# Designing a nanobody against MraZ

The target is the bacterial transcriptional regulator MraZ: MASFKGTYVHQLDAKARLAFPSRLRAQIPEGGTLTVSAENCLTFYPAVLWSDMERELATLDPLNPDARDTKRQLFGSAEDVTFDKQGRIPIPFHLRDHAGLTKEVVVMGVGDVIELWDATAWQKRHVRIVADASDIMRRARGGVPHSP

The starting nanobody, numbered sequentially along its chain: EVQLVESGGGLVQAGDSLRLSCTASGRLSRTNNVAWFRQAPGKEREFVSVIAFFYGITDYADSVRGRFSISADSAKNTVYLQMNSLKPEDTAVYYCAVISFSYGSGGVPIGVEIHWGQGTQVTVSS

Co-folded model of the target and the binder:
């Protein structure tokens, strides 16, 4: 079972291909499925996890409108991708457009999936989080500075 | 691992300018934010300014907006805080901080690590 960790920054090349970090790619040599997320990012699913999700979605009540909407969103944008010899996957235009990918891409392992974010938009979001000092102090896990 | 050295503090008069520097001894991550905080005696440490070190995206506390300017020099591994039109209320120990987030699904921060410098005193007399 895949366990993806870490945050990396890589660039899209001129042909809109993205190298995956070797530590993430080593767990998924055959590639997987790339699709949209509810946020403005892309999610990469390993083939085993994608097959499990397909199986679970097939058990949902076909008369339930939420189940139909979920299937439409996940499968409608999904693209199977494989790594080339340099460890890159192609990012189709409709997926790049959804996520606003331009040049640098944050590749983030989040357990059983990998997320792709536009690096500039991602940084802008997180600068704002730092500016909310009360929130960042509540979120801090590191030791308190030894003394002021 | 990362050590931060602030410099440039001192005693100045109201209306003067001062430039603080913060140099990191270790390698910064592409996604690190570097921020300045300050702490006056008997008060909580408060946010002053932040920069996405490699991207140049900035933000400021309202109390300093328009007077302070943050910048980064990646070649020198250094962040600067230009403080203009200083007021007695700006008197504080100024701390440089390197901020690293860890994330859950959807890019939601689930943890933050802050690496603080030792601070530099800025005193603004009237």
């Amino acid at each position: 079972m895949a366990s993806f960790k870490g945050t990396y920054v890589h660039q899209l090349d001129a042909k809109a291909r993205l190298a995956f970090p070797s530590r993430l790619r080593a767990q998924i040599p055959e590639g997987g499925t790339l699709t949209v997320s509810a946020e403005n990012c892309l999610t990469f699913y390993p083939a085993v996890l994608w097959s499990d999700m397909e199986r679970e979605l097939a058990t949902l009540d076909p008369l339930n409108p939420d189940a139909r909407d979920t299937k439409r969103q996940l499968f409608g944008s999904a693209e199977d991708v494989t790594f080339d010899k340099q460890g890159r996957i192609p990012i189709p235009f409709h997926l790049r457009d959804h996520a606003g990918l331009t040049k640098e891409v944050v590749v983030m392992g989040v357990g059983d999936v990998i997320e792709l974010w536009d690096a500039t938009a991602w940084q802008k979001r997180h600068v704002r989080i730092v500016a909310d000092a009360s929130d960042i102090m509540r979120r801090a896990r590191g030791g308190v500075p030894h003394s002021p | 691992e990362v050590q931060l050295v602030e410099s440039g503090g001192g005693l100045v008069q109201a209306g003067d300018s001062l430039r603080l520097s913060c140099t990191a001894s270790g390698r910064l991550s592409r996604t690190n934010n570097v921020a300045w905080f300050r702490q006056a005696p008997g008060k909580e440490r408060e946010f002053v300014s932040v920069i996405a070190f490699f991207y140049g995206i900035t933000d400021y506390a309202d109390s300093v907006r328009g007077r302070f300017s943050i910048s980064a020099d990646s070649a020198k591994n250094t962040v600067y805080l230009q403080m203009n039109s200083l007021k007695p209320e700006d008197t504080a120990v100024y701390y440089c901080a390197v901020i690293s987030f860890s994330y859950g699904s959807g890019g939601v921060p689930i943890g933050v690590e802050i690496h603080w410098g030792q601070g530099t005193q800025v005193t603004v007399s009237s």

Nothing here was measured at the bench; all structures and effects on binding are a model's predictions.

## 1. Gly104Leu

We began in the nanobody's CDR3 with Gly104Leu, and predicted affinity fell. The glycine had brushed the target's Met108, Val110 and Glu115, whereas leucine only grazed Val110. Hydrogen bonds formed elsewhere, but the binder's Ser105 lost its bond to the target's Glu115, and Gly106 its bond to Arg125. The loop may need glycine's flexibility here, so the starting sequence remained our working design.

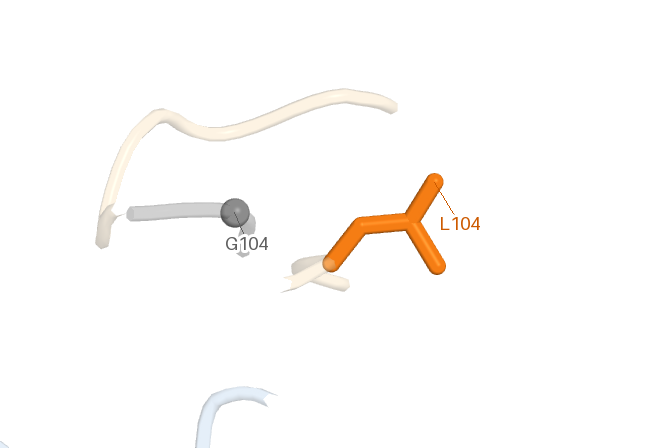
Gly104Leu, with no target residue near enough to draw; close-ups show old side chains in gray, new ones in orange and target residues in blue. Throughout, dashed lines are the polar contacts of just the one model drawn; the text counts only contacts that most of the models share.

## 2. Tyr103Leu

Next door, Tyr103Leu was predicted to bind more weakly and was dropped. Both side chains rested against the target's Met108, Trp122 and His126, so the contacts alone did not explain the result. Perhaps a flat ring suited these partly aromatic neighbors better than a branched chain did.

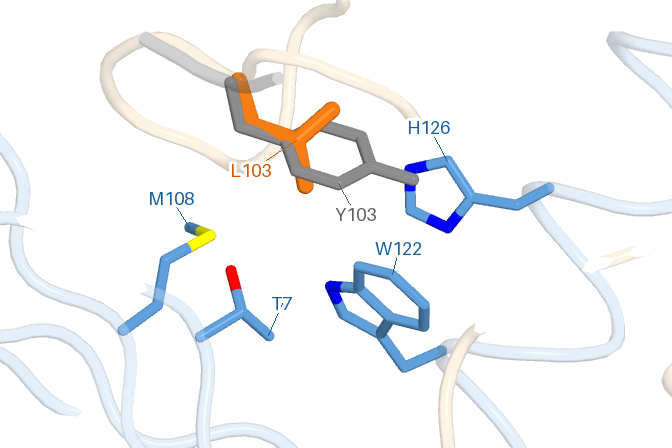
Tyr103Leu beside the target's Thr7, Met108, Trp122 and His126.

## 3. Thr31His

In CDR1, the calculation disfavored Thr31His. Threonine's backbone had hydrogen-bonded to the target's Gln123; histidine gave up that bond and leaned on the target's Thr7. The binder's Arg30 picked up a backbone bond to Gln123, but its Tyr55 stopped packing against the target's Glu104, among other changes. The larger ring probably disturbed the local fit, and we kept threonine.

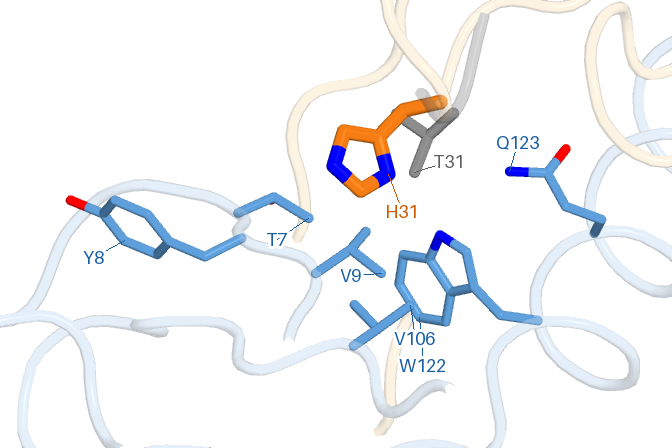
Thr31His near the target's Thr7, Val9, Trp122 and Gln123.

## 4. Tyr55Gly, Ile57Leu and Ile99Thr

This mutant combined Tyr55Gly and Ile57Leu in CDR2 with Ile99Thr in CDR3. It was predicted to bind far more weakly, with no reliable placement on the target, and was discarded.

What had those residues been doing? Tyr55 had hydrogen-bonded to the target's Glu104 and lain against Ala119 and Gln123. Ile57 had covered a helical stretch from Thr120 to Val127, and Ile99 had met the target's Val130 and Ile136. Losing a ring and altering hydrophobic contacts plausibly cost too much, though no single mutation could be blamed.

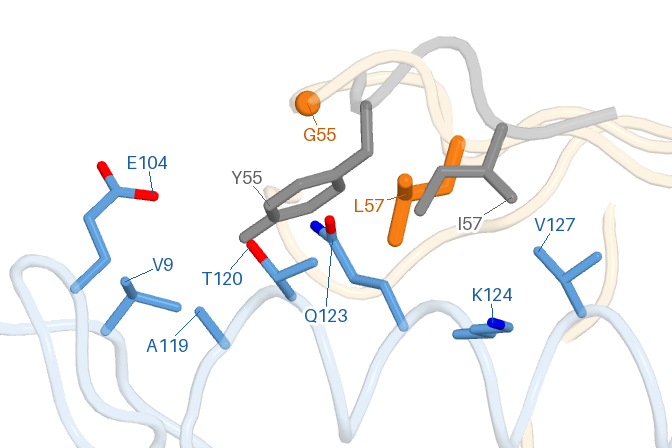
Tyr55Gly and Ile57Leu with target residues including Glu104, Ala119, Gln123 and Val127.

## 5. Ser105Pro

Back in CDR3, Ser105Pro was predicted to be tolerated. Serine's hydrogen bond to the target's Glu115 disappeared, and proline made only glancing contact with Val110 and Glu115. That suggested the bond was dispensable, or that a stiffer loop made up for it. The working design stayed as it was.

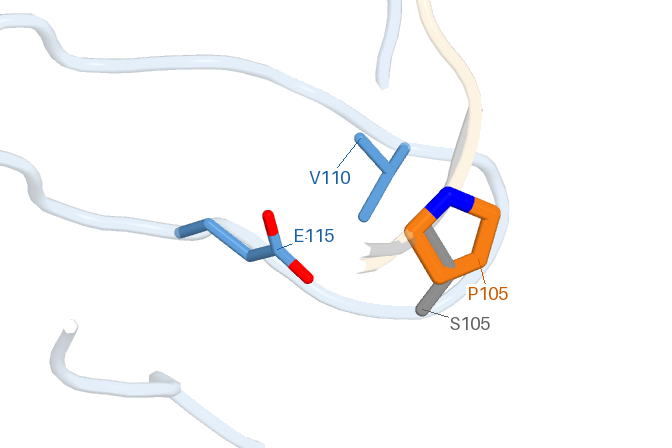
Ser105Pro next to the target's Val110 and Glu115.

## 6. Tyr103His

With Tyr103His, predicted affinity rose. Histidine preserved the packing against the target's Met108, Trp122 and His126, and added a hydrogen bond to His126. The backbone of the binder's Gly107 also gained a bond to the target's Arg125. Unlike leucine, histidine offered both a flat ring and polar nitrogens, a likely reason for the gain. This mutant became the working design.

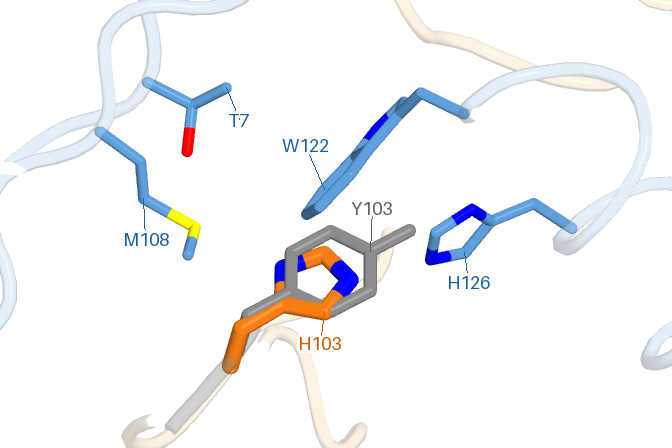
Tyr103His among the target's Thr7, Met108, Trp122 and His126.

## 7. Phe101Leu

The predicted effect of Phe101Leu, also in CDR3, was negative. Phenylalanine had spanned the target's His126, Ile129, Val130 and Ile136, a largely hydrophobic helical surface. Leucine reached only His126 and Ile129. It was apparently too small to cover the patch, so phenylalanine stayed.

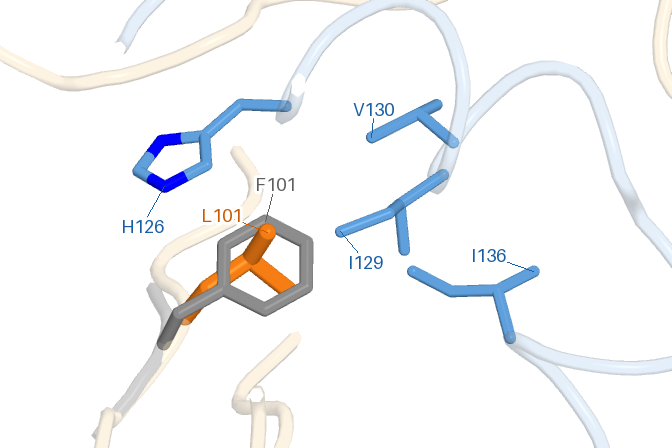
Phe101Leu facing the target's His126, Ile129, Val130 and Ile136.

## 8. Asp59Met

In CDR2, Asp59Met left predicted affinity essentially unchanged. Aspartate had touched the target's Ala131, and the longer methionine extended to Val127 and Arg128 as well. Extra contact, then, did not guarantee a computed gain, and we did not adopt the mutation.

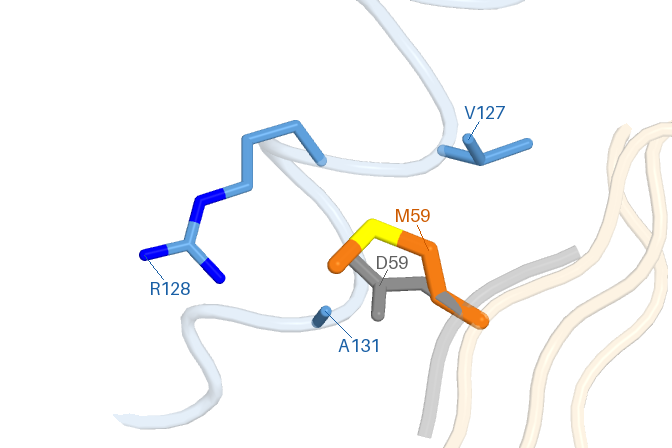
Asp59Met alongside the target's Val127, Arg128 and Ala131.

## 9. Val50Met

Another CDR2 mutation, Val50Met, was predicted to be severely damaging and was rejected. Valine had sat against the target's Val127 and Val130; with methionine, the complex could not be modelled with confidence. Presumably this snug hydrophobic spot had no room for a longer chain.

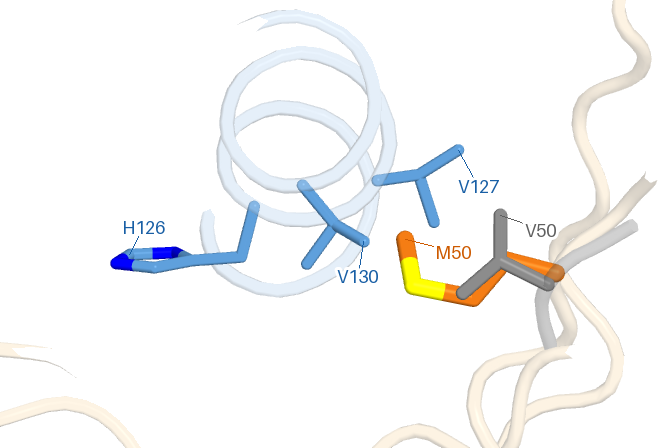
Val50Met opposite the target's His126, Val127 and Val130.

## 10. Phe101Asn

We returned to CDR3 with Phe101Asn, and predicted affinity fell sharply. Of phenylalanine's target partners, asparagine retained only His126. Elsewhere, the binder's Val50 lost the target's Val127, and Trp116 lost Met137. A small polar amide was probably a poor match for so greasy a surface, and we left it behind.

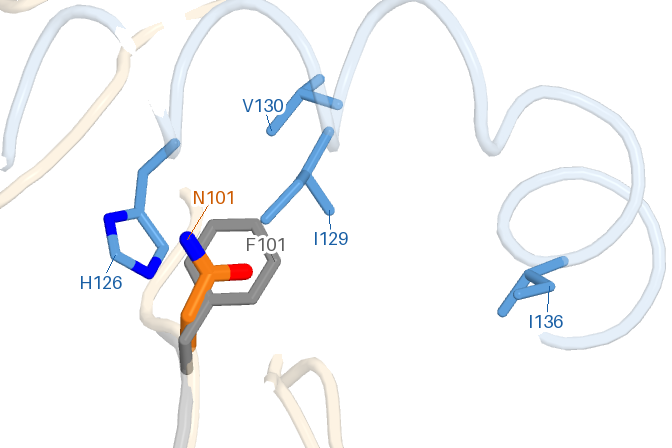
Phe101Asn with the target's His126, Ile129, Val130 and Ile136.

## 11. Phe101Tyr

At the same position, Phe101Tyr was disfavored by the calculation. Tyrosine touched the target's His126 and hydrogen-bonded to its backbone, but abandoned Ile129, Val130 and Ile136. The hydroxyl may have drawn the ring away from them. We kept phenylalanine, since every replacement had given up hydrophobic coverage.

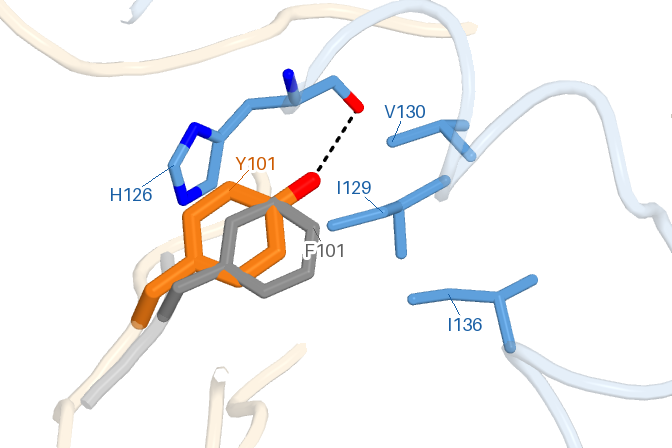
Phe101Tyr near the target's His126, Ile129, Val130 and Ile136.

## 12. Arg30Leu, Gly106Trp and Ile114Ser

Here Arg30Leu in CDR1 came with Gly106Trp and Ile114Ser in CDR3, and the predicted effect was strongly negative. Leucine still touched the target's Val9 but could not form arginine's salt bridge to Glu104. Serine lost isoleucine's contact with the target's Ala140.

Tryptophan kept the backbone bond to the target's Glu115 and reached Ser37 and Glu39, while the binder's neighboring Ser105 and Gly107 lost their hydrogen bonds. Any of these changes could have contributed, and none was carried forward.

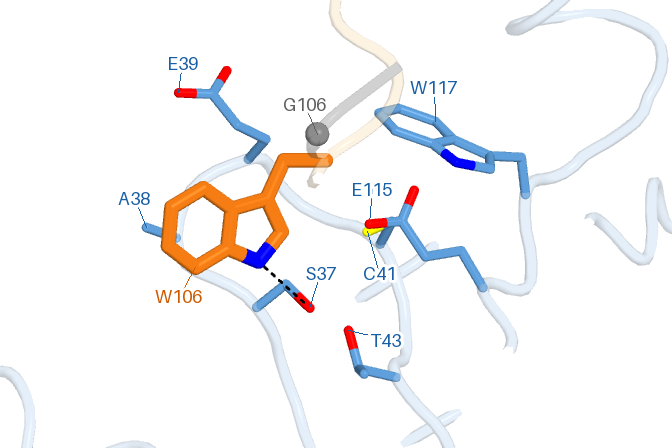
Gly106Trp amid target residues including Ser37, Glu39, Glu115 and Trp117.

## 13. Ser105Lys

The CDR3 mutant Ser105Lys was predicted to bind more tightly. In place of serine's hydrogen bond to the target's Glu115, lysine laid its chain against Val110 and formed a salt bridge with Asp112, in a target loop. The binder's Pro109 lost contact with the target's Ile129, but reaching that acidic partner, which neither serine nor proline had done, seemed to outweigh this. Lysine joined the working design.

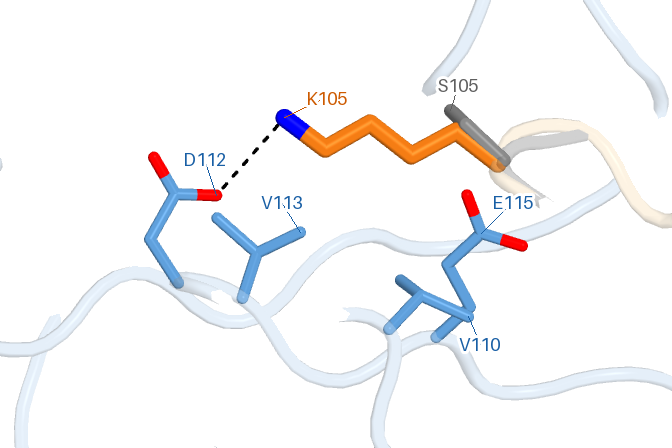
Ser105Lys beside the target's Val110, Asp112, Val113 and Glu115.

## 14. Thr31Ile, Asn32Ala and Ser102Arg

Together, Thr31Ile and Asn32Ala in CDR1 and Ser102Arg in CDR3 were predicted to be advantageous. Isoleucine kept the backbone bond to the target's Gln123, which histidine had lost, and added packing against Trp122 and Gln123. The binder's position 32 only skimmed Gln123 before and after, and neither residue at 102 made a lasting target contact. Isoleucine's packing was the visible change, but its share of the gain was not isolated. All three mutations entered the working design.

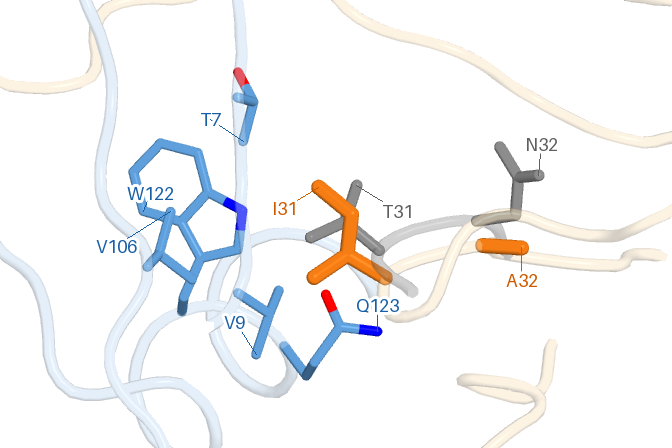
Thr31Ile and Asn32Ala near the target's Thr7, Val9, Trp122 and Gln123.

## 15. Ala35Ile

With Ala35Ile in CDR1, predicted affinity dropped steeply. Alanine had scarcely reached the target's Val130, while isoleucine pressed on His126, Val127 and Val130, and the nanobody shifted position. Its Arg30 lost both the target's Val9 and the salt bridge to Glu104, and its Ile31 lost the bond to Gln123. The added bulk seemed to act as a wedge, so alanine stayed.

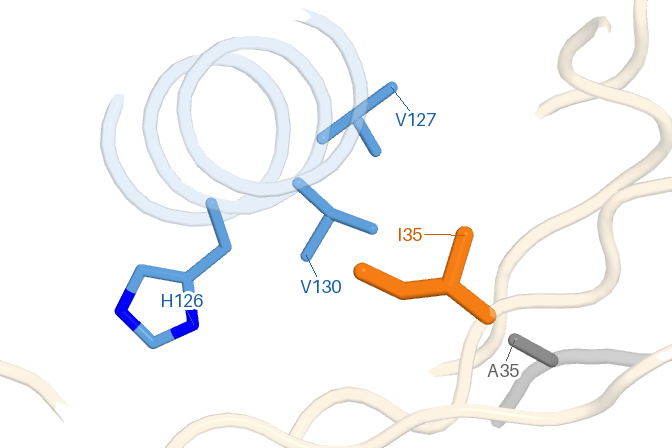
Ala35Ile against the target's His126, Val127 and Val130.

## 16. His103Trp

For His103Trp in CDR3, the predicted effect was neutral. Tryptophan kept the packing on the target's Met108, Trp122 and His126 and reached Ile129, but lacked histidine's hydrogen bond to His126. The binder's Ile31 and Asn33 bonded to His126 instead, while Ile31 lost the target's Trp122 and Val112 lost Ile136. Gains and losses appeared to cancel, and we retained histidine.

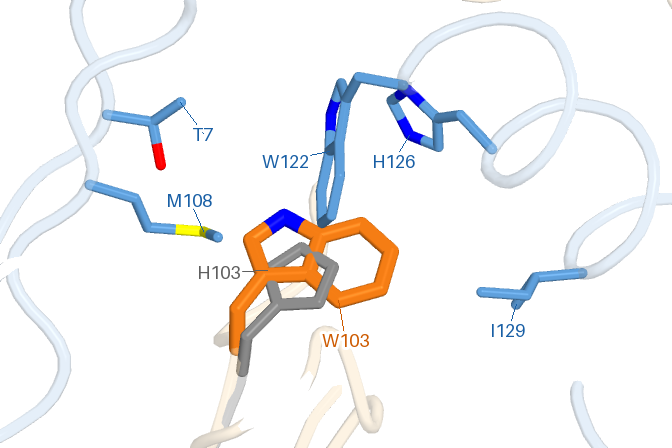
His103Trp surrounded by the target's Thr7, Met108, Trp122, His126 and Ile129.

## What the predictions favor against MraZ

The best design was mutant 14, carrying Thr31Ile, Asn32Ala, Ser102Arg, Tyr103His and Ser105Lys. Its interface was modelled with confidence, and it was predicted to bind far more tightly than the starting nanobody.

Its sequence: EVQLVESGGGLVQAGDSLRLSCTASGRLSRIANVAWFRQAPGKEREFVSVIAFFYGITDYADSVRGRFSISADSAKNTVYLQMNSLKPEDTAVYYCAVISFRHGKGGVPIGVEIHWGQGTQVTVSS

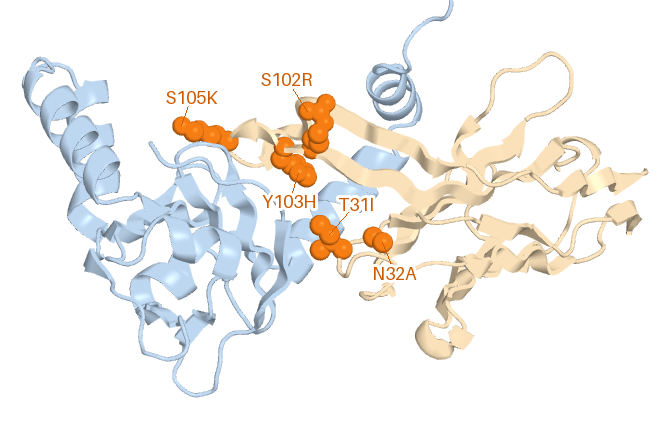
The final complex, with MraZ in pale blue, the nanobody in pale orange and the side chains that differ from the start as orange spheres.

The predictions favored a close hydrophobic fit over the target's helical Val127, Ile129, Val130 and Ile136. On the binder, that meant phenylalanine at 101 and compact residues at 35 and 50, supported by Phe47, Ile57 and Ile99. Against the target's Met108, Trp122 and His126, they favored an aromatic ring at binder position 103, with histidine ahead of tyrosine and tryptophan about level with histidine.

Around that core, they favored lysine at binder position 105, reaching the target's Asp112, and glycine at 104. The best design also paired Arg30 and Tyr55 with the target's Glu104, and Ile31 with Trp122 and Gln123, although these residues were judged only within combined mutants.

The calculations argued against added bulk at binder positions 35, 50 and 104, smaller or more polar side chains at 101, leucine at 103 and histidine at 31. New contacts were no assurance of a predicted gain, particularly when they displaced existing ones.